# Shaping a minibinder against a carboxymuconolactone decarboxylase-like protein

Our target was the carboxymuconolactone decarboxylase-like domain-containing protein from Chloroflexota.

Target sequence: MVRVPYLQRHDLPEDLQHYYDTISKKRDFFPRPFSVLLHQPEAATRVAQLGSYVRFESSLTDQIREIIILTTAREMNSVYEFTHHVHIAKDFGVSDEIIETIRMGTTPKGLTAEQAVFVNFTQELFRSGEVSDDLYQSLENLVGKEGVVDVGLTTTYYRLLASLMNIFEVGLEPGQEPLLP

Starting minibinder: VERAVLFTEAQRAERRRLYREMEDELEEALEETEGLSEEEQRAPLRKVAEKYRRLFFAVSGLSSSSSSFFYI

Predicted complex (target, then binder):
């Protein structure tokens, strides 16, 4: 059960409601992690701005971004992130085989050799806290230094959200089918 | 295209342009609905979001089929 109220626009003082509006305008629905973060409205907005870079301004293609997000959600055991991003990944053409192998958390299959680098990088970073020289070099060869920054920001941004959701015990919206057992 | 790991410079430039336009249209929609309830703002904001979802998908050569473009 969530540890703080999910805030709505009317729960904020009138002079702070613009923080809600800034977050809300770029989203189809107000995501529950941000309704919790609104207990600190300015910080919530800054977190949402980093998310906007990752979602809209990154050098990574849509499929690679979603593969990294799904892997991050698996490693964090985030039912919320994984469930929402399965649907998004499918919209961008990520195959059911790729989604299933990431859900299993084992050595991925059904990915190209290039796609597997992103999954392996994300898994190693979270499981050991480090990245081997060989894996780092493989990543830099694929995406350049700028791309390595974008990969790192993508996975750590969603780790940040997953960690916050774990702190506050953020649940799936009612009626949502959990897709991470 | 679907196997690429990075957007091309042309794709990035187009996505950057779309992002700026989307921000302007969303801000305009918020200003035009100022003072209305969140429920009453939802339709104009969703309309802008659906427009730009299609445009962003088109940069990748895809057709949008879902409402879940704006995620966490």
């Amino acid at each position: 059960m969530v540890r703080v109220p999910y805030l709505q626009r009317h729960d904020l003082p009138e002079d702070l409601q613009h923080y809600y509006d800034t977050i809300s305008k770029k989203r189809d629905f107000f995501p529950r992690p941000f309704s919790v973060l609104l207990h600190q409205p300015e910080a919530a907005t800054r977190v949402a701005q980093l998310g906007s870079y990752v979602r809209f301004e990154s050098s990574l293609t849509d499929q690679i971004r979603e593969i990294i997000i799904l892997t991050t959600a698996r490693e964090m055991n985030s039912v919320y992130e994984f469930t929402h991003h399965v649907h998004i990944a499918k919209d961008f053409g990520v195959s059911d085989e790729i989604i299933e192998t990431i859900r299993m958390g084992t050595t991925p299959k059904g990915l190209t050799a290039e796609q597997a680098v992103f999954v392996n990088f994300t898994q190693e970073l979270f499981r050991s806290g480090e990245v081997s020289d060989d894996l780092y070099q493989s990543l830099e060869n694929l995406v350049g230094k700028e791309g390595v920054v974008d990969v790192g920001l993508t996975t750590t941004y969603y780790r940040l959200l997953a960690s916050l959701m774990n702190i506050f015990e953020v649940g799936l919206e009612p009626g949502q089918e959990p897709l991470l057992p | 295209v679907e196997r690429a790991v990075l957007f091309t410079e042309a794709q990035r430039a187009e996505r950057r342009r779309l992002y700026r336009e989307m921000e302007d249209e969303l801000e305009e929609a918020l200003e035009e609905t100022e003072g209305l309830s969140e429920e009453e703002q939802r339709a104009p904001l969703r309309k802008v979001a659906e427009k730009y979802r299609r445009l962003f998908f088109a940069v990748s050569g895809l057709s949008s089929s879902s409402s879940s473009f704006f995620y966490i």

Every structure and outcome here was computed, with no binding experiment behind it.

## The terminal loops and helix 1

The first step was p.Phe69Ile, in the binder's C-terminal loop. The phenylalanine lay against target Phe56 and Phe92, its backbone hydrogen-bonded to target Asp28. The modelled interface was essentially unchanged, and Phe69 stayed. Isoleucine only grazed target Asp28 and Ile88, so the contacts did not explain why it cost so little.

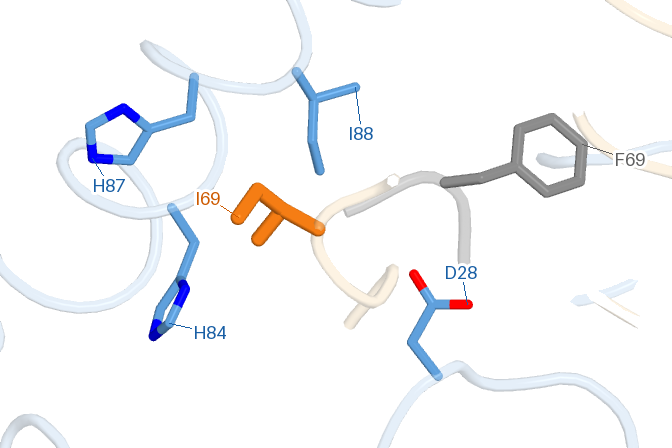
The p.Phe69Ile mutation, with the old binder laid onto the new pose, the old side chain gray, the new one orange, and target Asp28, His84, His87 and Ile88 blue. Each close-up shows one of several predicted models, with close polar atoms joined by dashes; the text follows the consensus of the predictions, so the two can differ.

Next came p.Leu6Trp/p.Arg12Phe. In the binder's N-terminal loop, Leu6 touched target Ser59, Leu60 and Val143, while Arg12, in helix 1, bonded to the backbone of target Glu57 and formed a salt bridge with Glu146. The variant was predicted to bind far more weakly and was dropped. It could not be placed reliably on the target. Added bulk or the lost charge might have been responsible.

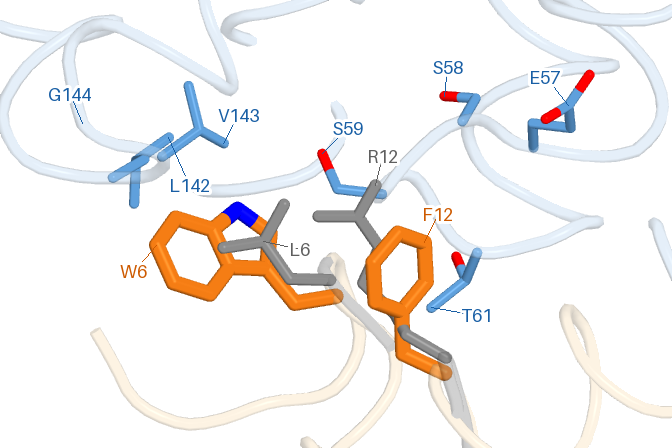
The p.Leu6Trp/p.Arg12Phe mutations beside target Glu57, Ser59 and Val143.

Step three, p.Phe70Met/p.Ile72Phe, returned to the binder's tail, where Phe70 rested on target Lys26, Arg27, Asp28 and Phe56, and Ile72 on target Tyr80 and Tyr158. Predicted binding held level, so neither mutation was kept. Methionine left target Phe56 but hydrogen-bonded to Asp28 through its backbone, and the new ring reached target Glu81, His85 and Leu161. Gains and losses may have cancelled.

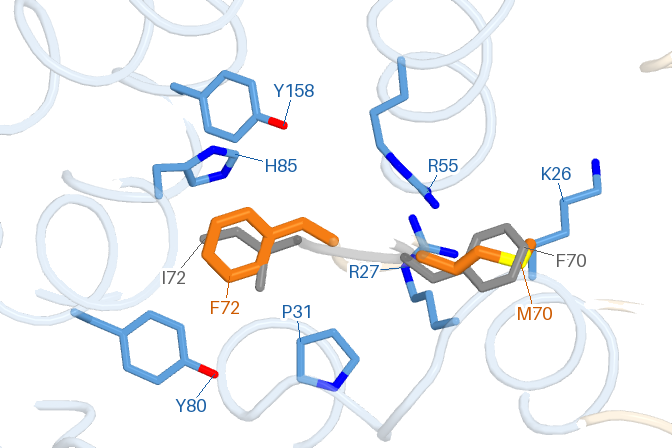
The p.Phe70Met/p.Ile72Phe mutations among target Lys26, Arg27, Tyr80, His85 and Tyr158.

## The helices and their flanking loops

Step four was p.Ala49Arg, in binder helix 2, where alanine just brushed target Asp28. The modelled interface improved, making this the best design so far. Arginine formed a salt bridge with target Asp28, lay along Lys26 and Arg27, and hydrogen-bonded to the backbones of Lys25 and Arg27. Its length and charged tip probably suited a stretch offering both an acid and backbone carbonyls.

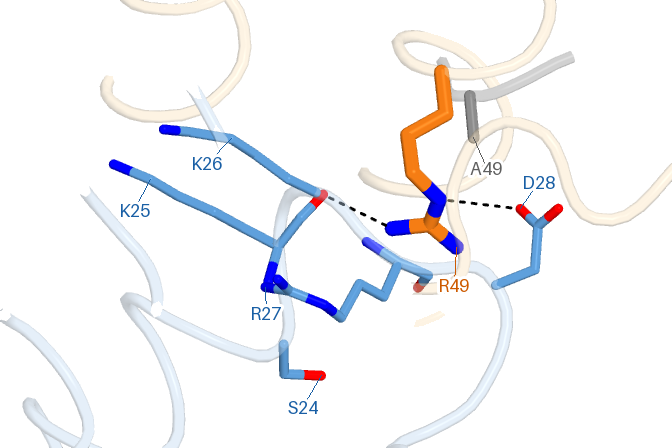
The p.Ala49Arg mutation facing target Ser24 through Asp28.

On that background came p.Val5Gln/p.Leu26Glu/p.Ser68Phe/p.Phe70Trp. Binder Val5 touched target Ile64 and Phe118, Leu26 in helix 1 met target Lys25 and Lys26, Ser68 met target Ile88, and Phe70 met target Lys26, Arg27 and Phe56. The modelled interface deteriorated sharply, and the set was discarded. Glutamine kept valine's contacts and glutamate paired with target Lys26, but both new rings scarcely reached the target, and binder Glu27 lost its salt bridge to target Lys25. Poorer tail packing plausibly contributed, though no mutation was isolated.

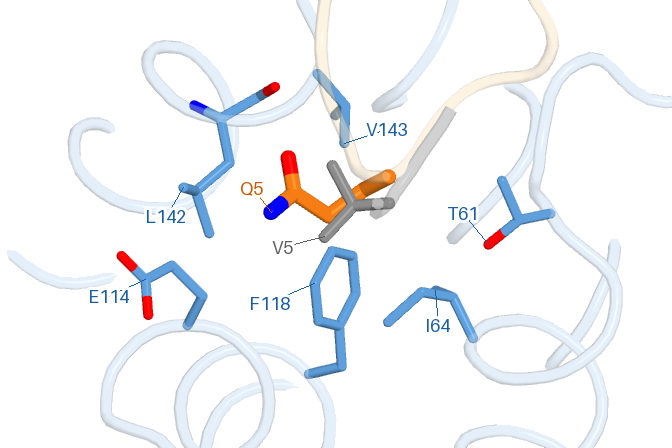
The p.Val5Gln mutation with target Thr61, Ile64, Phe118 and Leu142.

Step six was p.Leu6Phe/p.Leu26Met. The first leucine sat against target Ser59, Leu60 and Val143, the second against target Lys25 and Lys26. This pair was predicted to bind much more weakly and was set aside. Both replacements kept those neighbours, and phenylalanine added target Gly147, but binder Arg12 and Arg15 lost hydrogen bonds to the target backbone. Either mutation might have nudged helix 1 out of position.

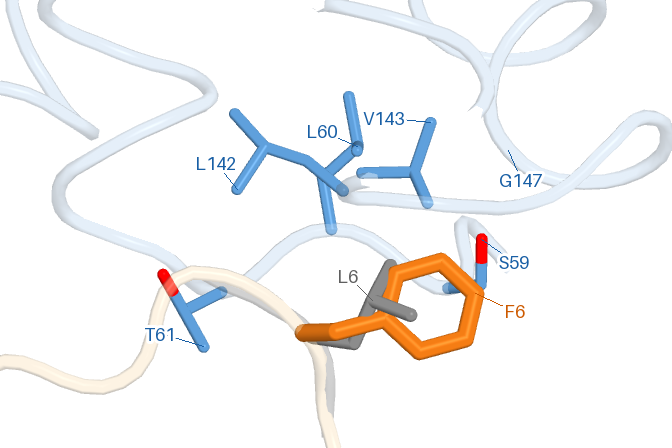
The p.Leu6Phe mutation near target Ser59, Leu60, Val143 and Gly147.

Then p.Arg16Ile replaced a helix 1 residue with no lasting target partner. The modelled interface neither improved nor deteriorated, and Arg16 remained. Isoleucine touched target Glu57, while binder Arg15 lost its bond to the backbone of target Phe56, perhaps an even trade.

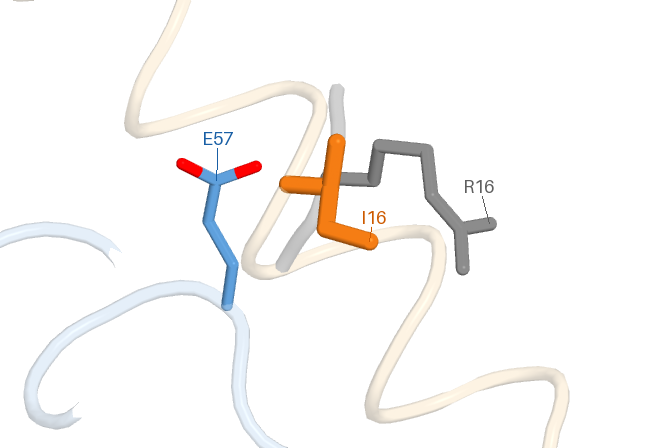
The p.Arg16Ile mutation beside target Glu57.

## The N-terminal loop and sites along the chain

Step eight was p.Val5Leu/p.Phe7Lys. Binder Val5 leaned on target Ile64 and Phe118, and Phe7 on target Leu60 and Thr61. The variant was predicted to bind more weakly and was not retained. Leucine added target Glu114 and Leu142. Lysine hydrogen-bonded to the target backbone but gave up the ring's packing and brought a positive charge near target Arg65, which made it the likelier cause.

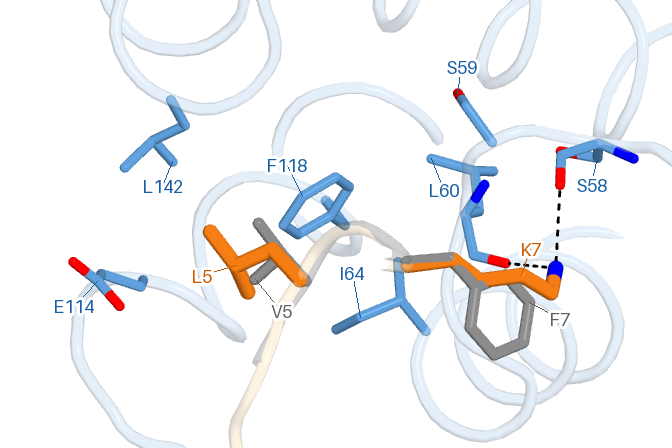
The p.Val5Leu/p.Phe7Lys mutations with target Ser58, Leu60, Ile64, Phe118 and Leu142.

The next step combined p.Arg3Phe/p.Met22Gln/p.Glu38Leu/p.Phe57Trp. Binder Arg3 skimmed target Thr112 and Glu114, and Met22, in helix 1, touched target Lys26 and Phe56. In binder helix 2, Glu38 met target Arg9 and hydrogen-bonded to Tyr20, while binder Phe57 met target Phe92. The modelled interface deteriorated greatly, and the variant was dropped. The new phenylalanine settled against target Gln63, Ile64, Ile67 and Gln115, and tryptophan against Asp91 and Phe92, but glutamine and leucine nearly lost touch. Those losses may have outweighed any gain.

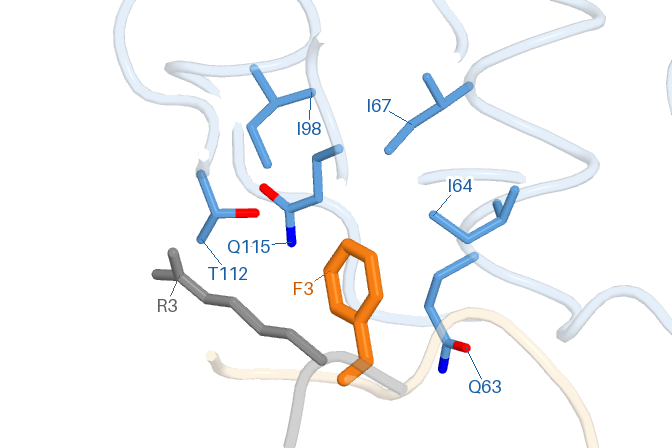
The p.Arg3Phe mutation among target Gln63, Ile64, Ile67, Ile98 and Gln115.

Step ten brought p.Ala4Thr/p.Phe7Pro/p.Arg49Trp/p.Ile72Glu. The backbones of binder Ala4 and Phe7 bonded to target Thr61 and Ser59 respectively, Arg49 paired with target Asp28, and Ile72 now touched target Tyr80 and His84. The result was predicted to bind far more weakly and was rejected. No dependable bound arrangement emerged, leaving only chemical guesses: proline lacks a backbone hydrogen-bond donor, tryptophan cannot form a salt bridge, and glutamate is costly to bury.

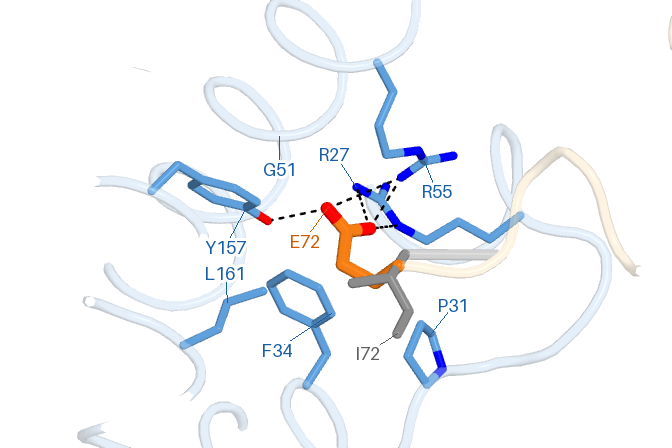
The p.Ile72Glu mutation with target Arg27, Pro31, Phe34, Arg55 and Leu161.

What about p.Ala4Pro/p.Leu6Ile? Alanine's backbone bonded to target Thr61, and leucine touched target Ser59, Leu60 and Val143. Predicted binding hardly moved, so the best design so far stood. Proline preserved the bond and isoleucine lost only Leu60, suggesting that another aliphatic side chain of that size could serve.

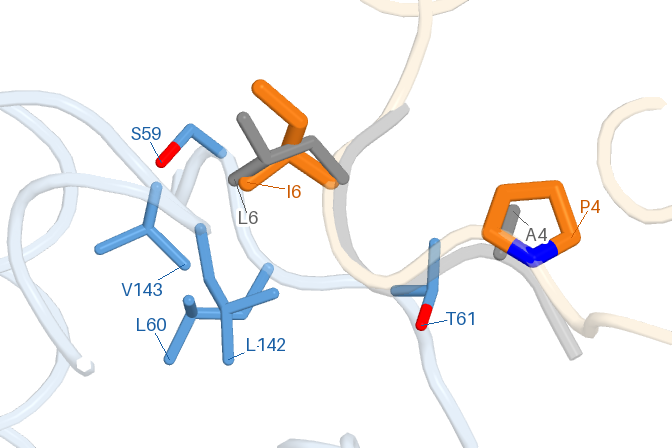
The p.Ala4Pro/p.Leu6Ile mutations along target Ser59, Leu60, Thr61 and Val143.

## The chain termini and the helical face

Step twelve was p.Gln41Lys/p.Ile72Leu. Gln41, in binder helix 2, lightly touched target Asp21, and Ile72 rested on target Tyr80 and His84. The modelled interface was comparable, and neither mutation was adopted. Lysine sat near the like-charged target Arg9, apparently at little net cost, while leucine maintained nonpolar contact through target Pro31 and Tyr80.

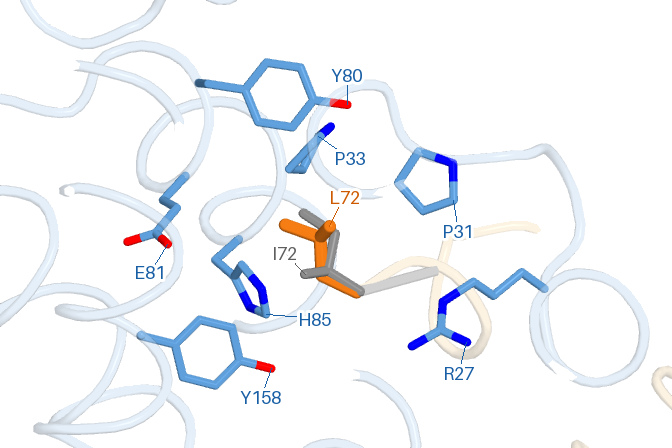
The p.Ile72Leu mutation near target Pro31, Pro33, Tyr80 and Tyr158.

Both ends changed in p.Val1Gln/p.Arg3Phe/p.Ser68Pro/p.Tyr71Gly. Binder Val1 had no consistent partner, Arg3 skimmed target Thr112 and Glu114, and Ser68 touched target Ile88. Binder Tyr71 lay on target Phe29, its backbone bonded to target Arg27. This variant was predicted to bind more tightly and became the best design so far.

Glutamine hydrogen-bonded to target Gly93, Ser95 and Gln115, and phenylalanine nestled among target Ile64, Ile67 and Ile98, a natural setting for a nonpolar ring. Proline made little contact, glycine kept the backbone bond, and binder Ile72 reached target Leu161. The broader N-terminal grip was a plausible reason, but no single mutation could claim the credit, and p.Arg3Phe had not rescued step nine.

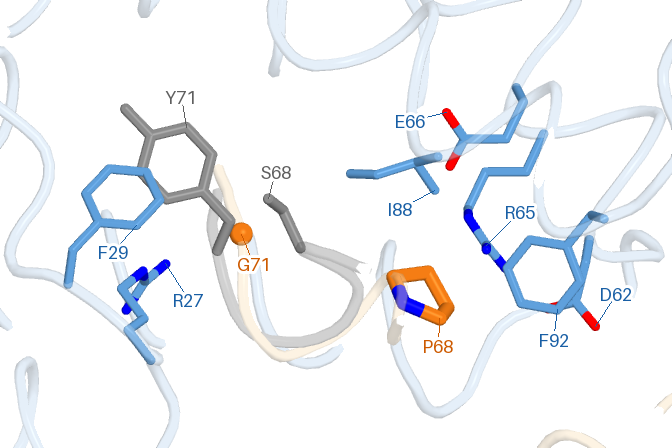
The p.Ser68Pro/p.Tyr71Gly mutations with target Arg27, Phe29, Ile88 and Phe92.

From there came p.Arg15Asn/p.Tyr19Phe/p.Leu36Ala/p.Pro68Asp. In binder helix 1, Arg15 paired with target Asp62 and bonded to the target backbone close to Arg65, while Tyr19 hydrogen-bonded to target Lys26 and touched Phe56 and Glu57. In the binder's loops, Leu36 had no regular partner and Pro68 grazed target Ile88. Predicted binding was much the same, and nothing was carried forward. Asparagine nearly lost contact, phenylalanine kept tyrosine's packing and added target Ser52, alanine stayed clear, and aspartate touched target Ile88. Extra packing and less charge repulsion may have offset the lost bonds.

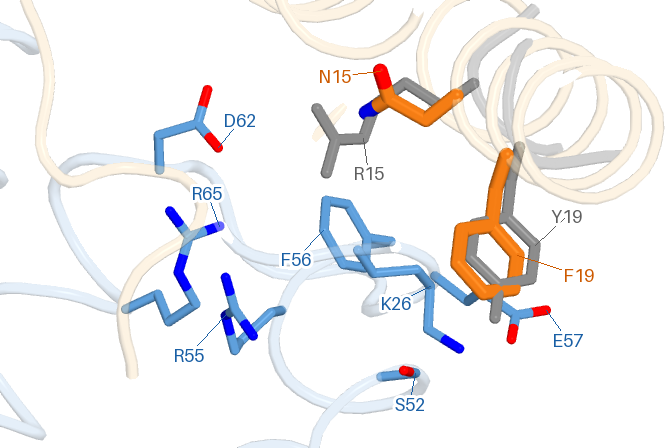
The p.Arg15Asn/p.Tyr19Phe mutations facing target Lys26, Ser52, Phe56, Asp62 and Arg65.

## The loops along the target surface

Step fifteen was p.Val5Leu alone, at the valine touching target Ile64 and Phe118. The modelled interface held steady, and valine stayed. Leucine added target Leu142 without evident benefit. Although the background had changed, this strengthened the suspicion that p.Phe7Lys had caused the decline in step eight.

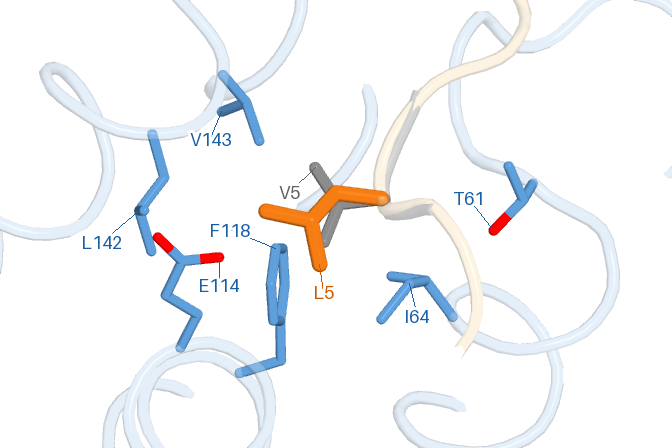
The p.Val5Leu mutation beside target Thr61, Ile64, Phe118 and Leu142.

In p.Leu6Met/p.Ser66Asn, the leucine had touched target Ser59, Leu60 and Val143, while the serine, in the C-terminal loop, had no stable contact. The variant was predicted to bind about as tightly and was not kept. Methionine retained only Val143 and asparagine found no partner. A salt bridge from binder Arg12 to target Glu146 may have compensated.

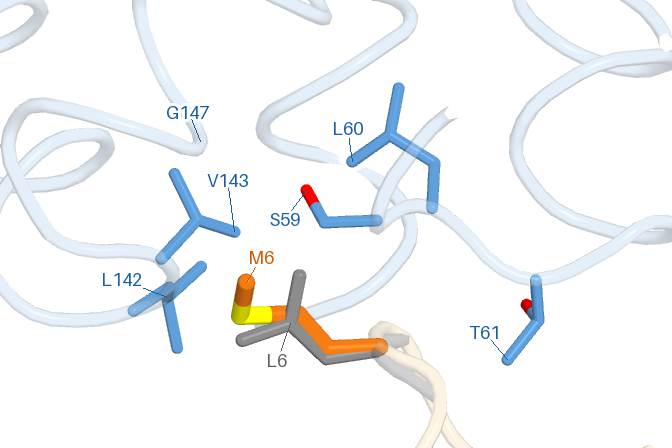
The p.Leu6Met mutation with target Ser59, Leu60 and Val143.

Step seventeen was p.Ser65Gly/p.Ser66Tyr. Binder Ser65 hydrogen-bonded to target Asp91, while its neighbour was unengaged. The modelled interface improved, and both mutations were kept. Glycine only brushed Asp91, but tyrosine bonded to it backbone to backbone and lay against target Phe92. Binder Ser63 also bonded to that backbone, although binder Arg15 lost its bonds to target Arg55 and Phe56. Glycine's flexibility and the aromatic packing may have reseated the loop together.

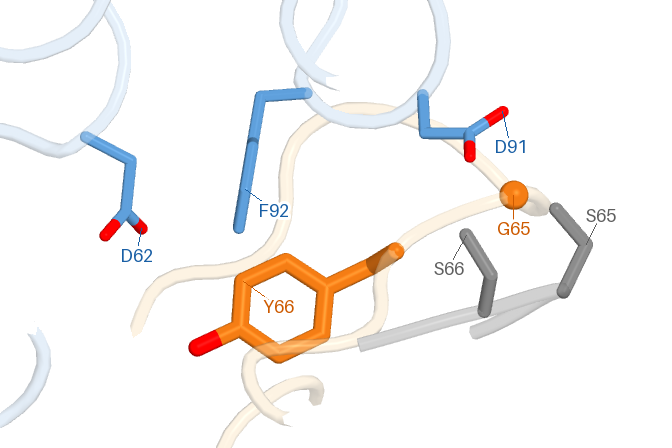
The p.Ser65Gly/p.Ser66Tyr mutations near target Asp62, Asp91 and Phe92, with the old binder laid onto the new pose.

## The whole interface

That gave the best design overall, p.Val1Gln/p.Arg3Phe/p.Ala49Arg/p.Ser65Gly/p.Ser66Tyr/p.Ser68Pro/p.Tyr71Gly. It was predicted to bind far more tightly than the start, through a confidently modelled interface.

Final sequence: QEFAVLFTEAQRAERRRLYREMEDELEEALEETEGLSEEEQRAPLRKVREKYRRLFFAVSGLSSGYSPFFGI

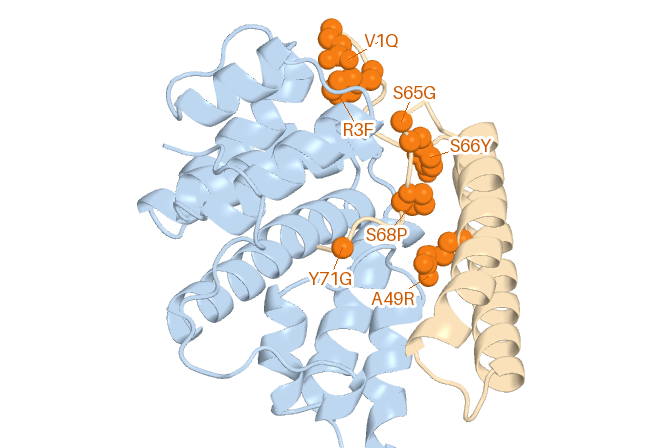
The final complex, with the target pale blue, the binder pale orange and the side chains that differ from the start as orange spheres.

So what did this target want? At the binder's N-terminus, the predictions favored a combination that included polar Gln1 by target Ser95 and aromatic Phe3 on target Ile64, Ile67 and Ile98. Binder positions 4 to 7 followed target Ser59 to Thr61 through backbone hydrogen bonds, with aliphatic side chains at 5 and 6 and phenylalanine at 7.

Along the helices, they favored Arg49 opposite target Asp28, the only gain traced to one mutation. Binder Tyr19, Met22 and Leu26 supplied packing around target Lys25, Lys26 and Phe56, while binder Glu23 and Glu27 paired with those lysines. In the tail, they favored flexible Gly65 together with aromatic Tyr66 by target Asp91 and Phe92, and a nonpolar residue at 72 near target Tyr80. Binder Phe69 and Phe70 contributed packing but had tolerated isoleucine and methionine respectively.

The predictions disfavored variants with aromatic rings at binder position 6, lysine or proline at 7, replacements for Met22, Leu26 or Glu38, tryptophan at 49 or 70, or an acid at 72. Each of those came with other mutations, so each warning remained an inference.